# Tuning a minibinder for DNA polymerase III subunit tau

The target is DNA polymerase III subunit tau, or a portion of it: MPWRSVRGHDRVVESLRSAVRSGRLPHALLFVGPEGVGKKTFALTLAQALLCEERPESDLEPCGACAGCVQVEAGTHPDLIVAGRPEDKQELPIKVIRDLCDEFGLKPARGLRKVAVVDDVDSMNDEAANAFLKTLEEPPPGAVLILIGTAAEQQLETVVSRCQVVRFDPLAPDELATLLLEKGVASDMAEALNLASLADGSVGRAVGLADPDLGRYRRDLIDGLCGDRGFDPAEQVKRLDAFAKQAGKEASAQRRRVRLMVWEMARLFRGVLWQTAGLEPPSPDPDDRRAIARLAERLEPEDVFILADRAMEADFHLQRNLYMALVLESLFHDLAKVINPRSRG

The starting binder is a 93-residue helical miniprotein: GEEEKNAERKKLFRTGGKAAANMHKYYPYNKKANKISYEILELIKEGLNTDSKKEQKKLAKKILKKAEELAKVIPGDKDVEQLKNMAKKVMSL

Co-folded model of the target and the binder:
Amino acid sequence: MPWRSVRGHDRVVESLRSAVRSGRLPHALLFVGPEGVGKKTFALTLAQALLCEERPESDLEPCGACAGCVQVEAGTHPDLIVAGRPEDKQELPIKVIRDLCDEFGLKPARGLRKVAVVDDVDSMNDEAANAFLKTLEEPPPGAVLILIGTAAEQQLETVVSRCQVVRFDPLAPDELATLLLEKGVASDMAEALNLASLADGSVGRAVGLADPDLGRYRRDLIDGLCGDRGFDPAEQVKRLDAFAKQAGKEASAQRRRVRLMVWEMARLFRGVLWQTAGLEPPSPDPDDRRAIARLAERLEPEDVFILADRAMEADFHLQRNLYMALVLESLFHDLAKVINPRSRG
Amino acid sequence: GEEEKNAERKKLFRTGGKAAANMHKYYPYNKKANKISYEILELIKEGLNTDSKKEQKKLAKKILKKAEELAKVIPGDKDVEQLKNMAKKVMSL
Repeated sequence: MPWRSVRGHDRVVESLRSAVRSGRLPHALLFVGPEGVGKKTFALTLAQALLCEERPESDLEPCGACAGCVQVEAGTHPDLIVAGRPEDKQELPIKVIRDLCDEFGLKPARGLRKVAVVDDVDSMNDEAANAFLKTLEEPPPGAVLILIGTAAEQQLETVVSRCQVVRFDPLAPDELATLLLEKGVASDMAEALNLASLADGSVGRAVGLADPDLGRYRRDLIDGLCGDRGFDPAEQVKRLDAFAKQAGKEASAQRRRVRLMVWEMARLFRGVLWQTAGLEPPSPDPDDRRAIARLAERLEPEDVFILADRAMEADFHLQRNLYMALVLESLFHDLAKVINPRSRG
Repeated sequence: GEEEKNAERKKLFRTGGKAAANMHKYYPYNKKANKISYEILELIKEGLNTDSKKEQKKLAKKILKKAEELAKVIPGDKDVEQLKNMAKKVMSL
């Protein structure tokens, strides 16, 4: 069944099913939650259920086999509009939003509903977000708009107030491990559980962590940050850039690799924060626990908070910034200012 | 006895600390939420480092206030509700 491909969100499915049965499905939904927890897959499965030609809409169960369901899965359904940030852009362009709103306003070609899914609304600027307002205020009859972002507080209040916010939690480790095994990312349950323990509830992070080259580079990176004499920020930028380029020539693949390593640094610093607070860090890896202990001996809790926050700020900039080298140079410079011993001038 | 209540209060501080420490994982871009959660972690650390019932209850009251601020920033969050419940239970023991 298609809903089984979006494990961990059964309460959301049942809430939406109840809304459809009662005639109270909102015209606009804002899906929020961490990257990689299945929000887009959920949105497309919802669209498939609403556009299914065989099963009643009130079941909210796509059959998976009719022309409508096949077309949704293929991305070719005439009453489904899917938009997101183009690969070569940093932002979701206002033209994409305007074109979507124009098409969304047309009558459905085949049934009673038009469905639009807009991914990565975090990347809209204020002009693009404002372009939605008329559609949100005066939606076409029977139309459903699904906006996908990470957090409601990242969006314009005027957009949020016109949407039903639907929250997606990180996947539980057992649920994530089951999904990784089903997707073939892990070859057995032991591997799946190991990846799930590192992925913080994100399928996308787990897929990235399955990369066989990651372990060596990650270990070198962490050891480098913990060196007694400090680290050279320019050298760390050079090493991470080289690691990213091993993913191939596509800028998006390189950026995903860099973002994964930035998340790994943030996870390390969160572990240090746990230890400085008197809590046992959740990491099972002995090497990580040693690195955490070394940094916790050297850093005040305020320093650790700064490091964790700075790593996530760099991730935000990578999500929204074309100049990856400058983001990394700034990041490692700032990390060094906190981690490295001060030189005497 | 009081020994058992002290142990229970410390267990509650650890539970709350884990909830607060996870905010960077779940709300990585929300600087206000993350700052408030860090402040809660400092209070948790103090609660774990004292055996004084009076001090533990004073710290729990501060944590409750901070958790109420956090609830305004991230409404409906289950970990924030757990923090509030933890603080109230420490104050009642």

The site is mostly helical. The target's Leu273, Trp274, Phe305, Met312 and Phe316 offer nonpolar surface, with Arg270 and the acidic Asp200, Asp309, Glu313 and Asp315 among them. The binder meets it mainly with its first two helices and the loop between them.

All structures and binding outcomes here are predictions from modeled interfaces, not measurements. Each mutant is built from and compared with the current lead, initially the starting binder.

## 1. Ala21Met

What does Ala21Met do to target engagement? It probably strengthens it.

Ala21, in the binder's first helix, touches only the target's Trp274. Methionine keeps that contact and reaches Arg270 and Leu273, so its long, flexible side chain plausibly fills space that alanine leaves empty. Elsewhere, the binder's Tyr26 gains the target's Pro34, and its Lys78 forms a salt bridge with Asp169. This mutant becomes the current lead.

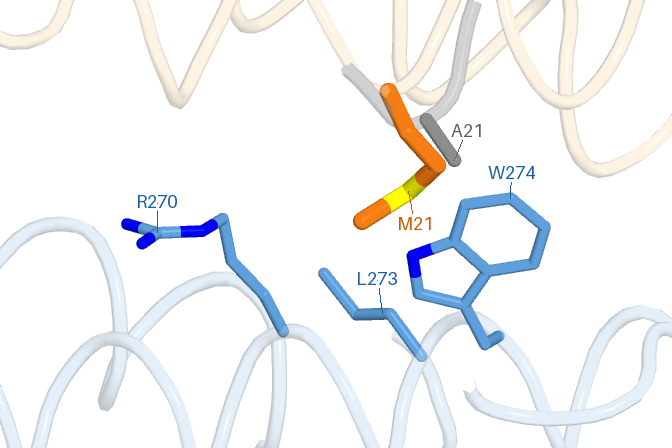
Ala21Met beside the target's Arg270, Leu273 and Trp274, with the old side chain gray, the new one orange and target residues blue. These views use one predicted model apiece and draw its polar contacts as dashes; some don't hold up in repeat predictions, and the text doesn't count them.

## 2. Met21Gln + Tyr26Glu + Asn30Gln

How would you sum up the predicted effect of Met21Gln + Tyr26Glu + Asn30Gln on binding? A steep decline.

The model no longer places the binder reliably. In the lead, Met21 covers its mostly greasy patch, Tyr26 rests on the target's Pro34 and Pro170, and the loop residue Asn30 hydrogen-bonds to the target's Glu153. Making the first two more polar could spoil their packing, but the three effects cannot be separated.

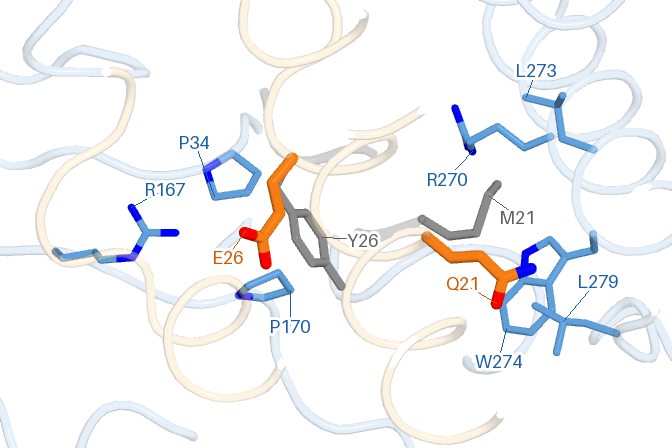
Met21Gln and Tyr26Glu overlaid on the earlier design's pose, with the target's Pro34, Pro170, Leu273 and Trp274.

## 3. Tyr38His + Lys45Gln

If we make Tyr38His + Lys45Gln, do we lose affinity? Yes, predicted affinity falls sharply.

Both positions lie in the binder's second helix. Tyr38 packs against the target's Leu273, Pro301 and Phe305 and hydrogen-bonds to the Glu302 backbone. Lys45 lies along the target's Thr276 and Ala277, bonding to the Thr276 backbone. The shorter replacements may miss those partners, though no dependable pose emerges to check.

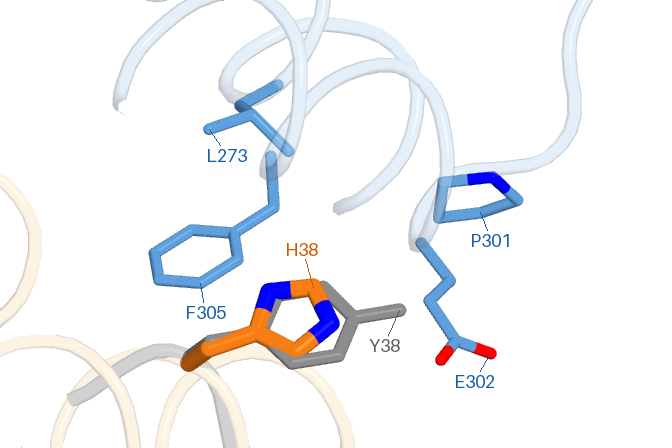
Tyr38His superimposed on the earlier design's pose, near the target's Leu273, Pro301, Glu302 and Phe305.

## 4. His24Phe

True or false: His24Phe binds less tightly than the current lead? True, it is predicted to bind far less tightly.

His24, in the first helix, rests against the target's Arg270. Phenylalanine can stack on arginine, yet this substitution alone leaves the binding mode uncertain. Perhaps the larger rigid ring does not fit.

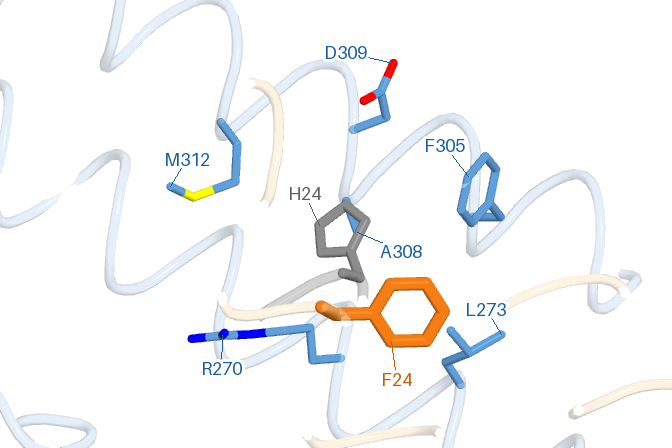
His24Phe with the target's Arg270, Leu273, Phe305 and Met312.

## 5. Leu48Phe

What should we expect of Leu48Phe? Probably much weaker engagement.

Leu48, in the second helix, only grazes the target's Ala277, Gly278 and Leu279, but with phenylalanine there the model finds no convincing placement. Such light contacts do not explain so large a drop. The ring might crowd the target's loop or disturb the binder itself.

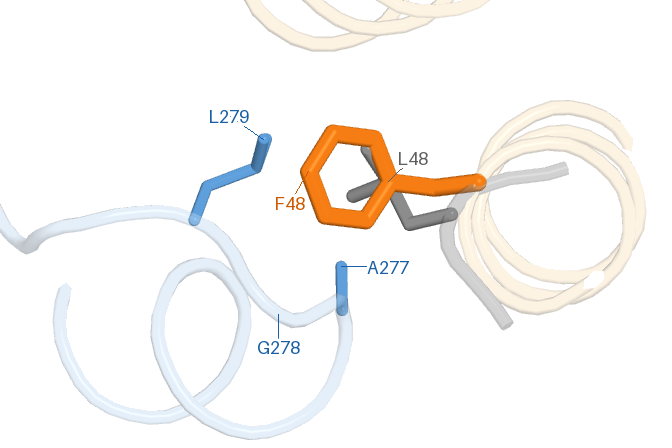
Leu48Phe next to the target's Ala277, Gly278 and Leu279.

## 6. Lys25Leu + Tyr26Pro

What is the predicted binding consequence of Lys25Leu + Tyr26Pro? Negligible.

Leucine at the binder's position 25 still touches the target's Asp200, but gives up lysine's salt bridge to it and the contact with Arg270. Proline, at the end of the first helix, keeps tyrosine's partners, the target's Pro34 and Pro170, while the binder's Asn30 gains packing against Glu153. Neither the salt bridge nor the aromatic ring seems essential in this combination. The lead stays.

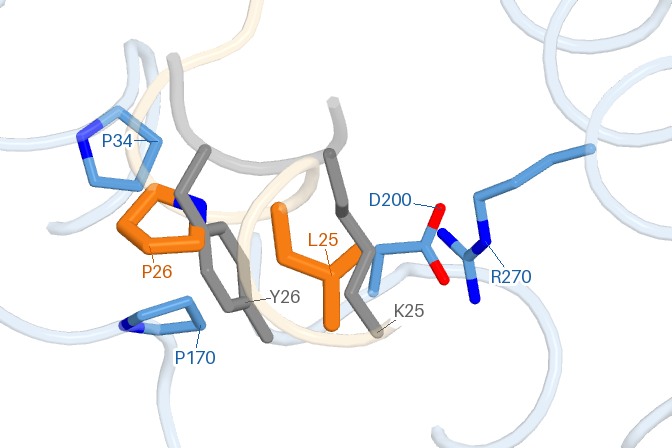
Lys25Leu and Tyr26Pro with the target's Pro34, Pro170, Asp200 and Arg270.

## 7. Tyr27Trp + Lys45Asn + Leu48Ser

Does Tyr27Trp + Lys45Asn + Leu48Ser cost affinity? Yes, a great deal, according to the model.

The lead's loop residue Tyr27 hydrogen-bonds to the target's Arg167 through chemistry that tryptophan may not reproduce. Asparagine may be too short for Lys45's bond to the target's Thr276, and serine strips nonpolar bulk from position 48. With no trustworthy pose, any of them could be responsible.

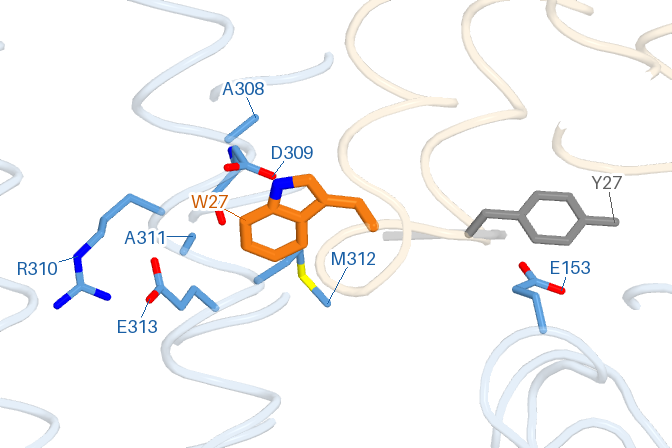
Tyr27Trp laid over the earlier design's pose, with the target's Glu153, Asp309, Met312 and Glu313.

## 8. Lys25Ala + Tyr38Val

True or false: Lys25Ala + Tyr38Val loosens binding? True, and the predicted loss is large.

The binder again lacks a well-defined position. Alanine removes Lys25's salt bridge to the target's Asp200, while valine removes Tyr38's ring and hydroxyl. Since mutant 6 tolerates losing that bridge, valine is the likelier cause, though this pair cannot prove it.

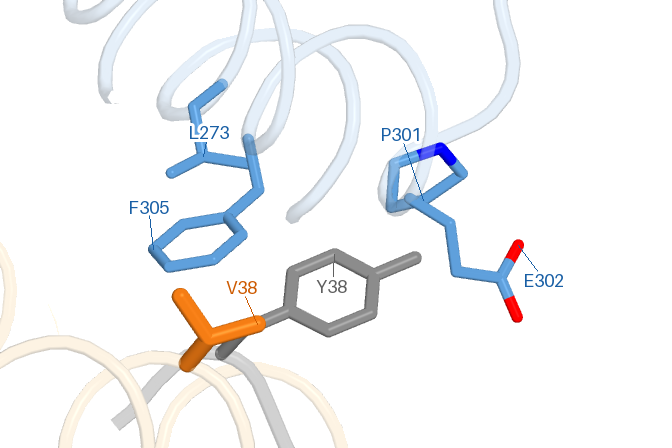
Tyr38Val among the target's Leu273, Pro301, Glu302 and Phe305.

## 9. His24Gln + Tyr27Glu

How does engagement respond to His24Gln + Tyr27Glu? It probably weakens greatly.

The substitutions replace the binder rings that meet the target's Arg270 and Arg167, and no reliable complex results. Glutamate could in principle pair with Arg167, but the target's Glu153 is also nearby and might repel it. Neither substitution is isolated here.

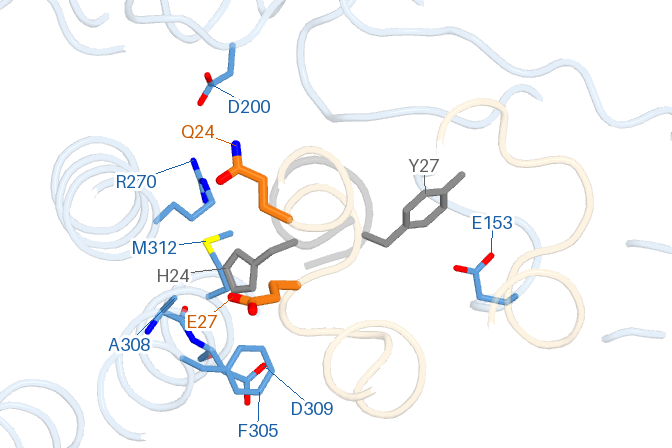
His24Gln and Tyr27Glu set on the earlier design's pose, with the target's Glu153, Arg270, Phe305 and Asp309.

## 10. Glu42Leu + Ser92Ala

Which word describes the predicted binding effect of Glu42Leu + Ser92Ala? Improvement.

The contacts do not show why. The binder's position 42, in the second helix, only brushes the target's Pro301 before and after, and position 92, in the fourth, makes no lasting contact. Leucine may suit a proline neighbor better than a charge does, or alanine may steady its helix. Both carry forward into the new lead.

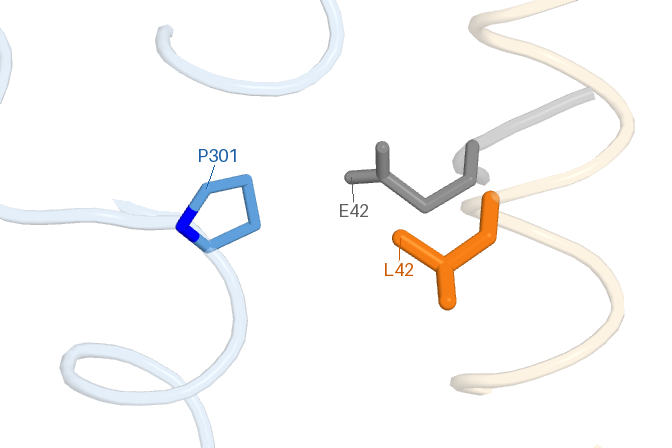
Glu42Leu beside the target's Pro301.

## 11. Tyr26Trp + Tyr29Gln + Tyr38Asn

Do we give up affinity with Tyr26Trp + Tyr29Gln + Tyr38Asn? No, predicted affinity is roughly kept.

The binder's Trp26 holds the target's Pro170 and trades Pro34 for Asp200. In the loop, Gln29 loses tyrosine's packing against the target's Met312, Asp315 and Phe316, but keeps the hydrogen bond to Asp315 and adds a backbone bond to Gln154. Asn38 retains only Phe305.

Meanwhile, the binder's Lys31 loses its salt bridges to Asp309 and Glu313, and Leu41 leaves Ala277. New contacts may compensate, as His24 reaches the target's Leu273 and Leu42 settles onto Pro301 and Phe305. Tyr38 thus appears replaceable in some settings, but the lead is unchanged.

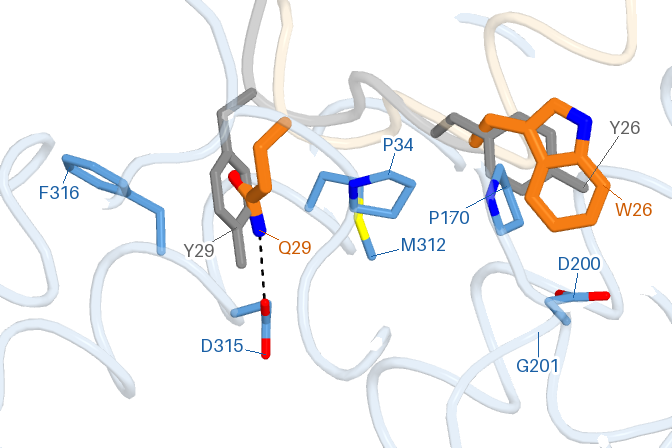
Tyr29Gln and Tyr26Trp with the target's Pro170, Asp200, Met312, Asp315 and Phe316.

## 12. Tyr38Val

True or false: Tyr38Val alone binds less tightly than the current lead? True, by a wide predicted margin.

Valine by itself is enough to leave the pose unresolved. It probably cannot span the target's Leu273, Pro301 and Phe305, and it has no hydroxyl to offer Glu302. Size cannot be the whole story, since asparagine is tolerated in mutant 11. That mutant's other changes may help, or valine's branched shape may suit the helix poorly.

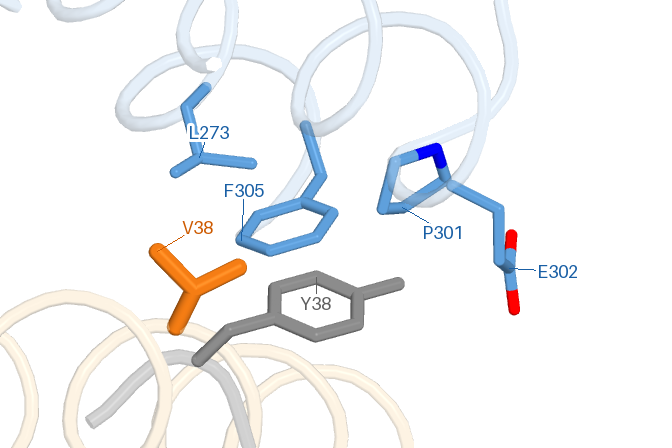
Tyr38Val facing the target's Leu273, Pro301, Glu302 and Phe305.

## 13. Lys35Gln + Lys45Glu + Pro75Ala

What is the forecast for Lys35Gln + Lys45Glu + Pro75Ala? Probably far weaker engagement.

The binder's Glu45 still touches the target's Ala277 but loses the bond to Thr276, as expected if lysine donates to a backbone carbonyl. Position 35, in the second helix, still skims the target's Phe305, and loop position 75 keeps its backbone bond to Arg167.

The binder's Lys25, Tyr26 and Tyr29 also lose packing against Asp200, Pro34 and Asp315 respectively, although Tyr29 gains a backbone bond to Gln154. The charge reversal is a reasonable suspect, but it is not tested alone.

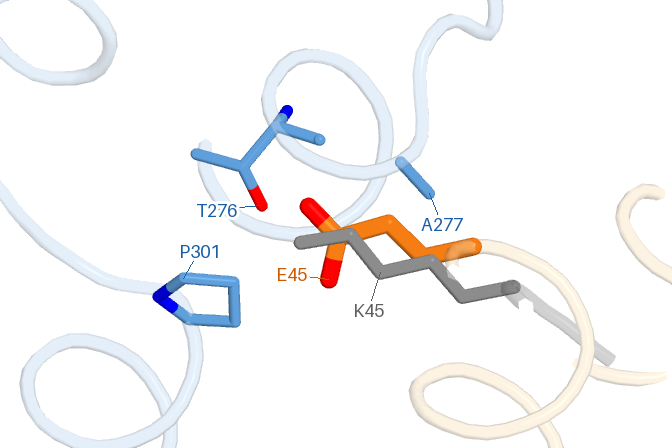
Lys45Glu near the target's Thr276, Ala277 and Pro301.

## 14. Tyr27Met + Leu41Trp + Lys78Asn

What is the short verdict on Tyr27Met + Leu41Trp + Lys78Asn? A major decline in predicted binding.

In this lead, Tyr27 makes only glancing contact with the target. Leu41, in the second helix, sits against the target's Leu273 and Ala277, where tryptophan may be too bulky. Asparagine removes the charge that pairs the fourth helix's Lys78 with the target's Asp169. The model settles on no clear pose, so the cause stays open.

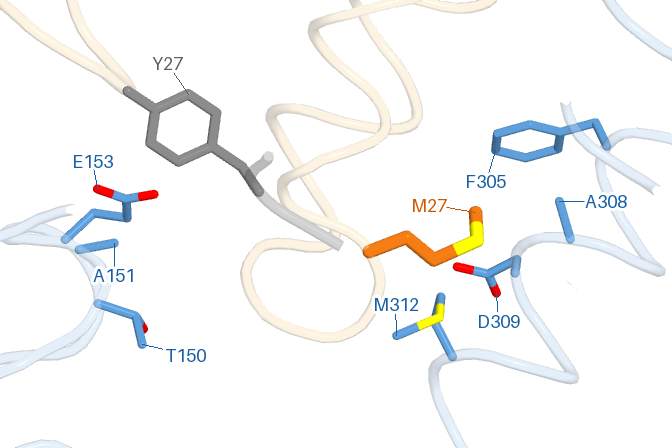
Tyr27Met mapped onto the earlier design's pose, with the target's Thr150, Ala151 and Glu153.

## 15. His24Leu + Tyr27His + Lys84Ile

Does affinity drop with His24Leu + Tyr27His + Lys84Ile? No, it is predicted to rise.

The binder's position 24 switches from the target's Arg270 to Phe305, and the binder's Asn34 joins it there. His27 makes no persistent contact, nor does position 84 in the fourth helix. Leucine against an aromatic ring is an appealing explanation, and it may fit where phenylalanine's rigid ring cannot, but the credit belongs to the trio. All three enter the lead.

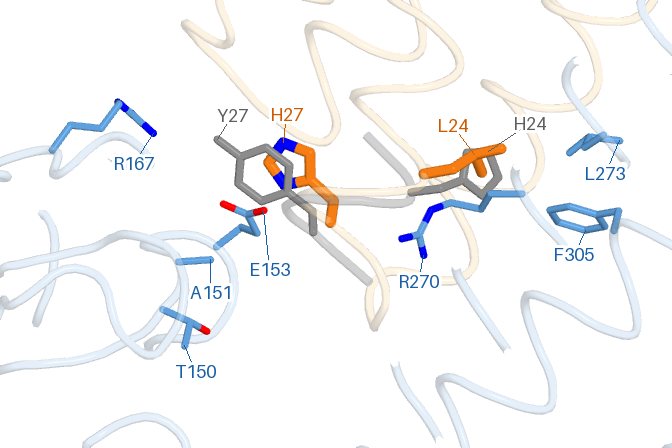
His24Leu and Tyr27His with the target's Glu153, Arg167, Arg270 and Phe305.

## 16. Arg14Trp

True or false: Arg14Trp weakens binding? True, and markedly so in the model.

Arg14, in the binder's first helix, lies against the target's Leu279. Tryptophan keeps that contact and adds Glu280, so lost packing does not explain the result. A positive charge may simply suit this acidic neighbor better than a large ring does.

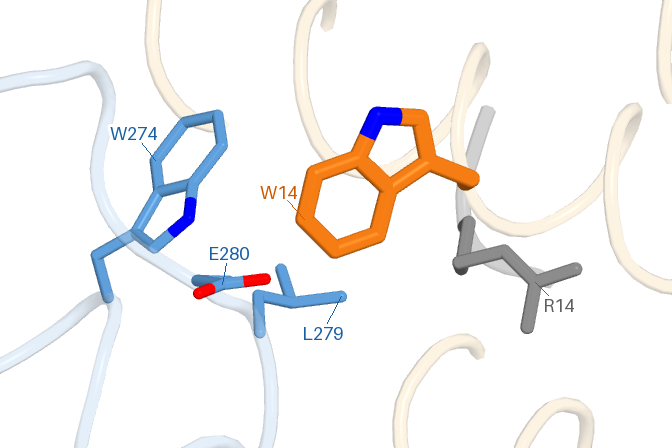
Arg14Trp beside the target's Trp274, Leu279 and Glu280.

## What this target wants from a binder

Mutant 15 is the best design overall, with a confidently modeled interface and far better predicted binding than the start. It carries Ala21Met + His24Leu + Tyr27His + Glu42Leu + Lys84Ile + Ser92Ala.

Its sequence is: GEEEKNAERKKLFRTGGKAAMNMLKYHPYNKKANKISYEILLLIKEGLNTDSKKEQKKLAKKILKKAEELAKVIPGDKDVEQLINMAKKVMAL

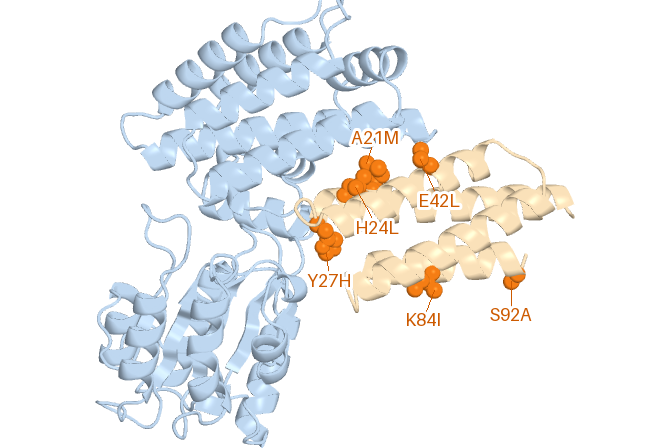
The final complex, with the target pale blue, the binder pale orange and side chains that differ from the start as orange spheres.

The predictions favor nonpolar side chains over the target's Leu273, Trp274 and Phe305. Methionine at the binder's position 21 is the only gain traced to a single substitution. Leu24, Tyr38 and Leu41 complete that surface, although Leu24 arrives as part of a group and Tyr38 is replaceable in one combination.

Around this core, the favored design keeps Arg14 by the target's Leu279, Lys18 on Trp274, and Lys45 bonded to the Thr276 backbone. Every mutant that replaces Lys45 fares badly, though always with other changes. The binder's Tyr29 and Lys31 engage the target's Asp309 to Phe316 stretch, but their contacts can be partly traded for others, and positions 25 and 26 also accept some variety.

The predictions argue most directly against tryptophan at the binder's position 14, phenylalanine at 24 or 48, and valine at 38. On this surface, they favor side chains that fit the available space over added aromatic bulk.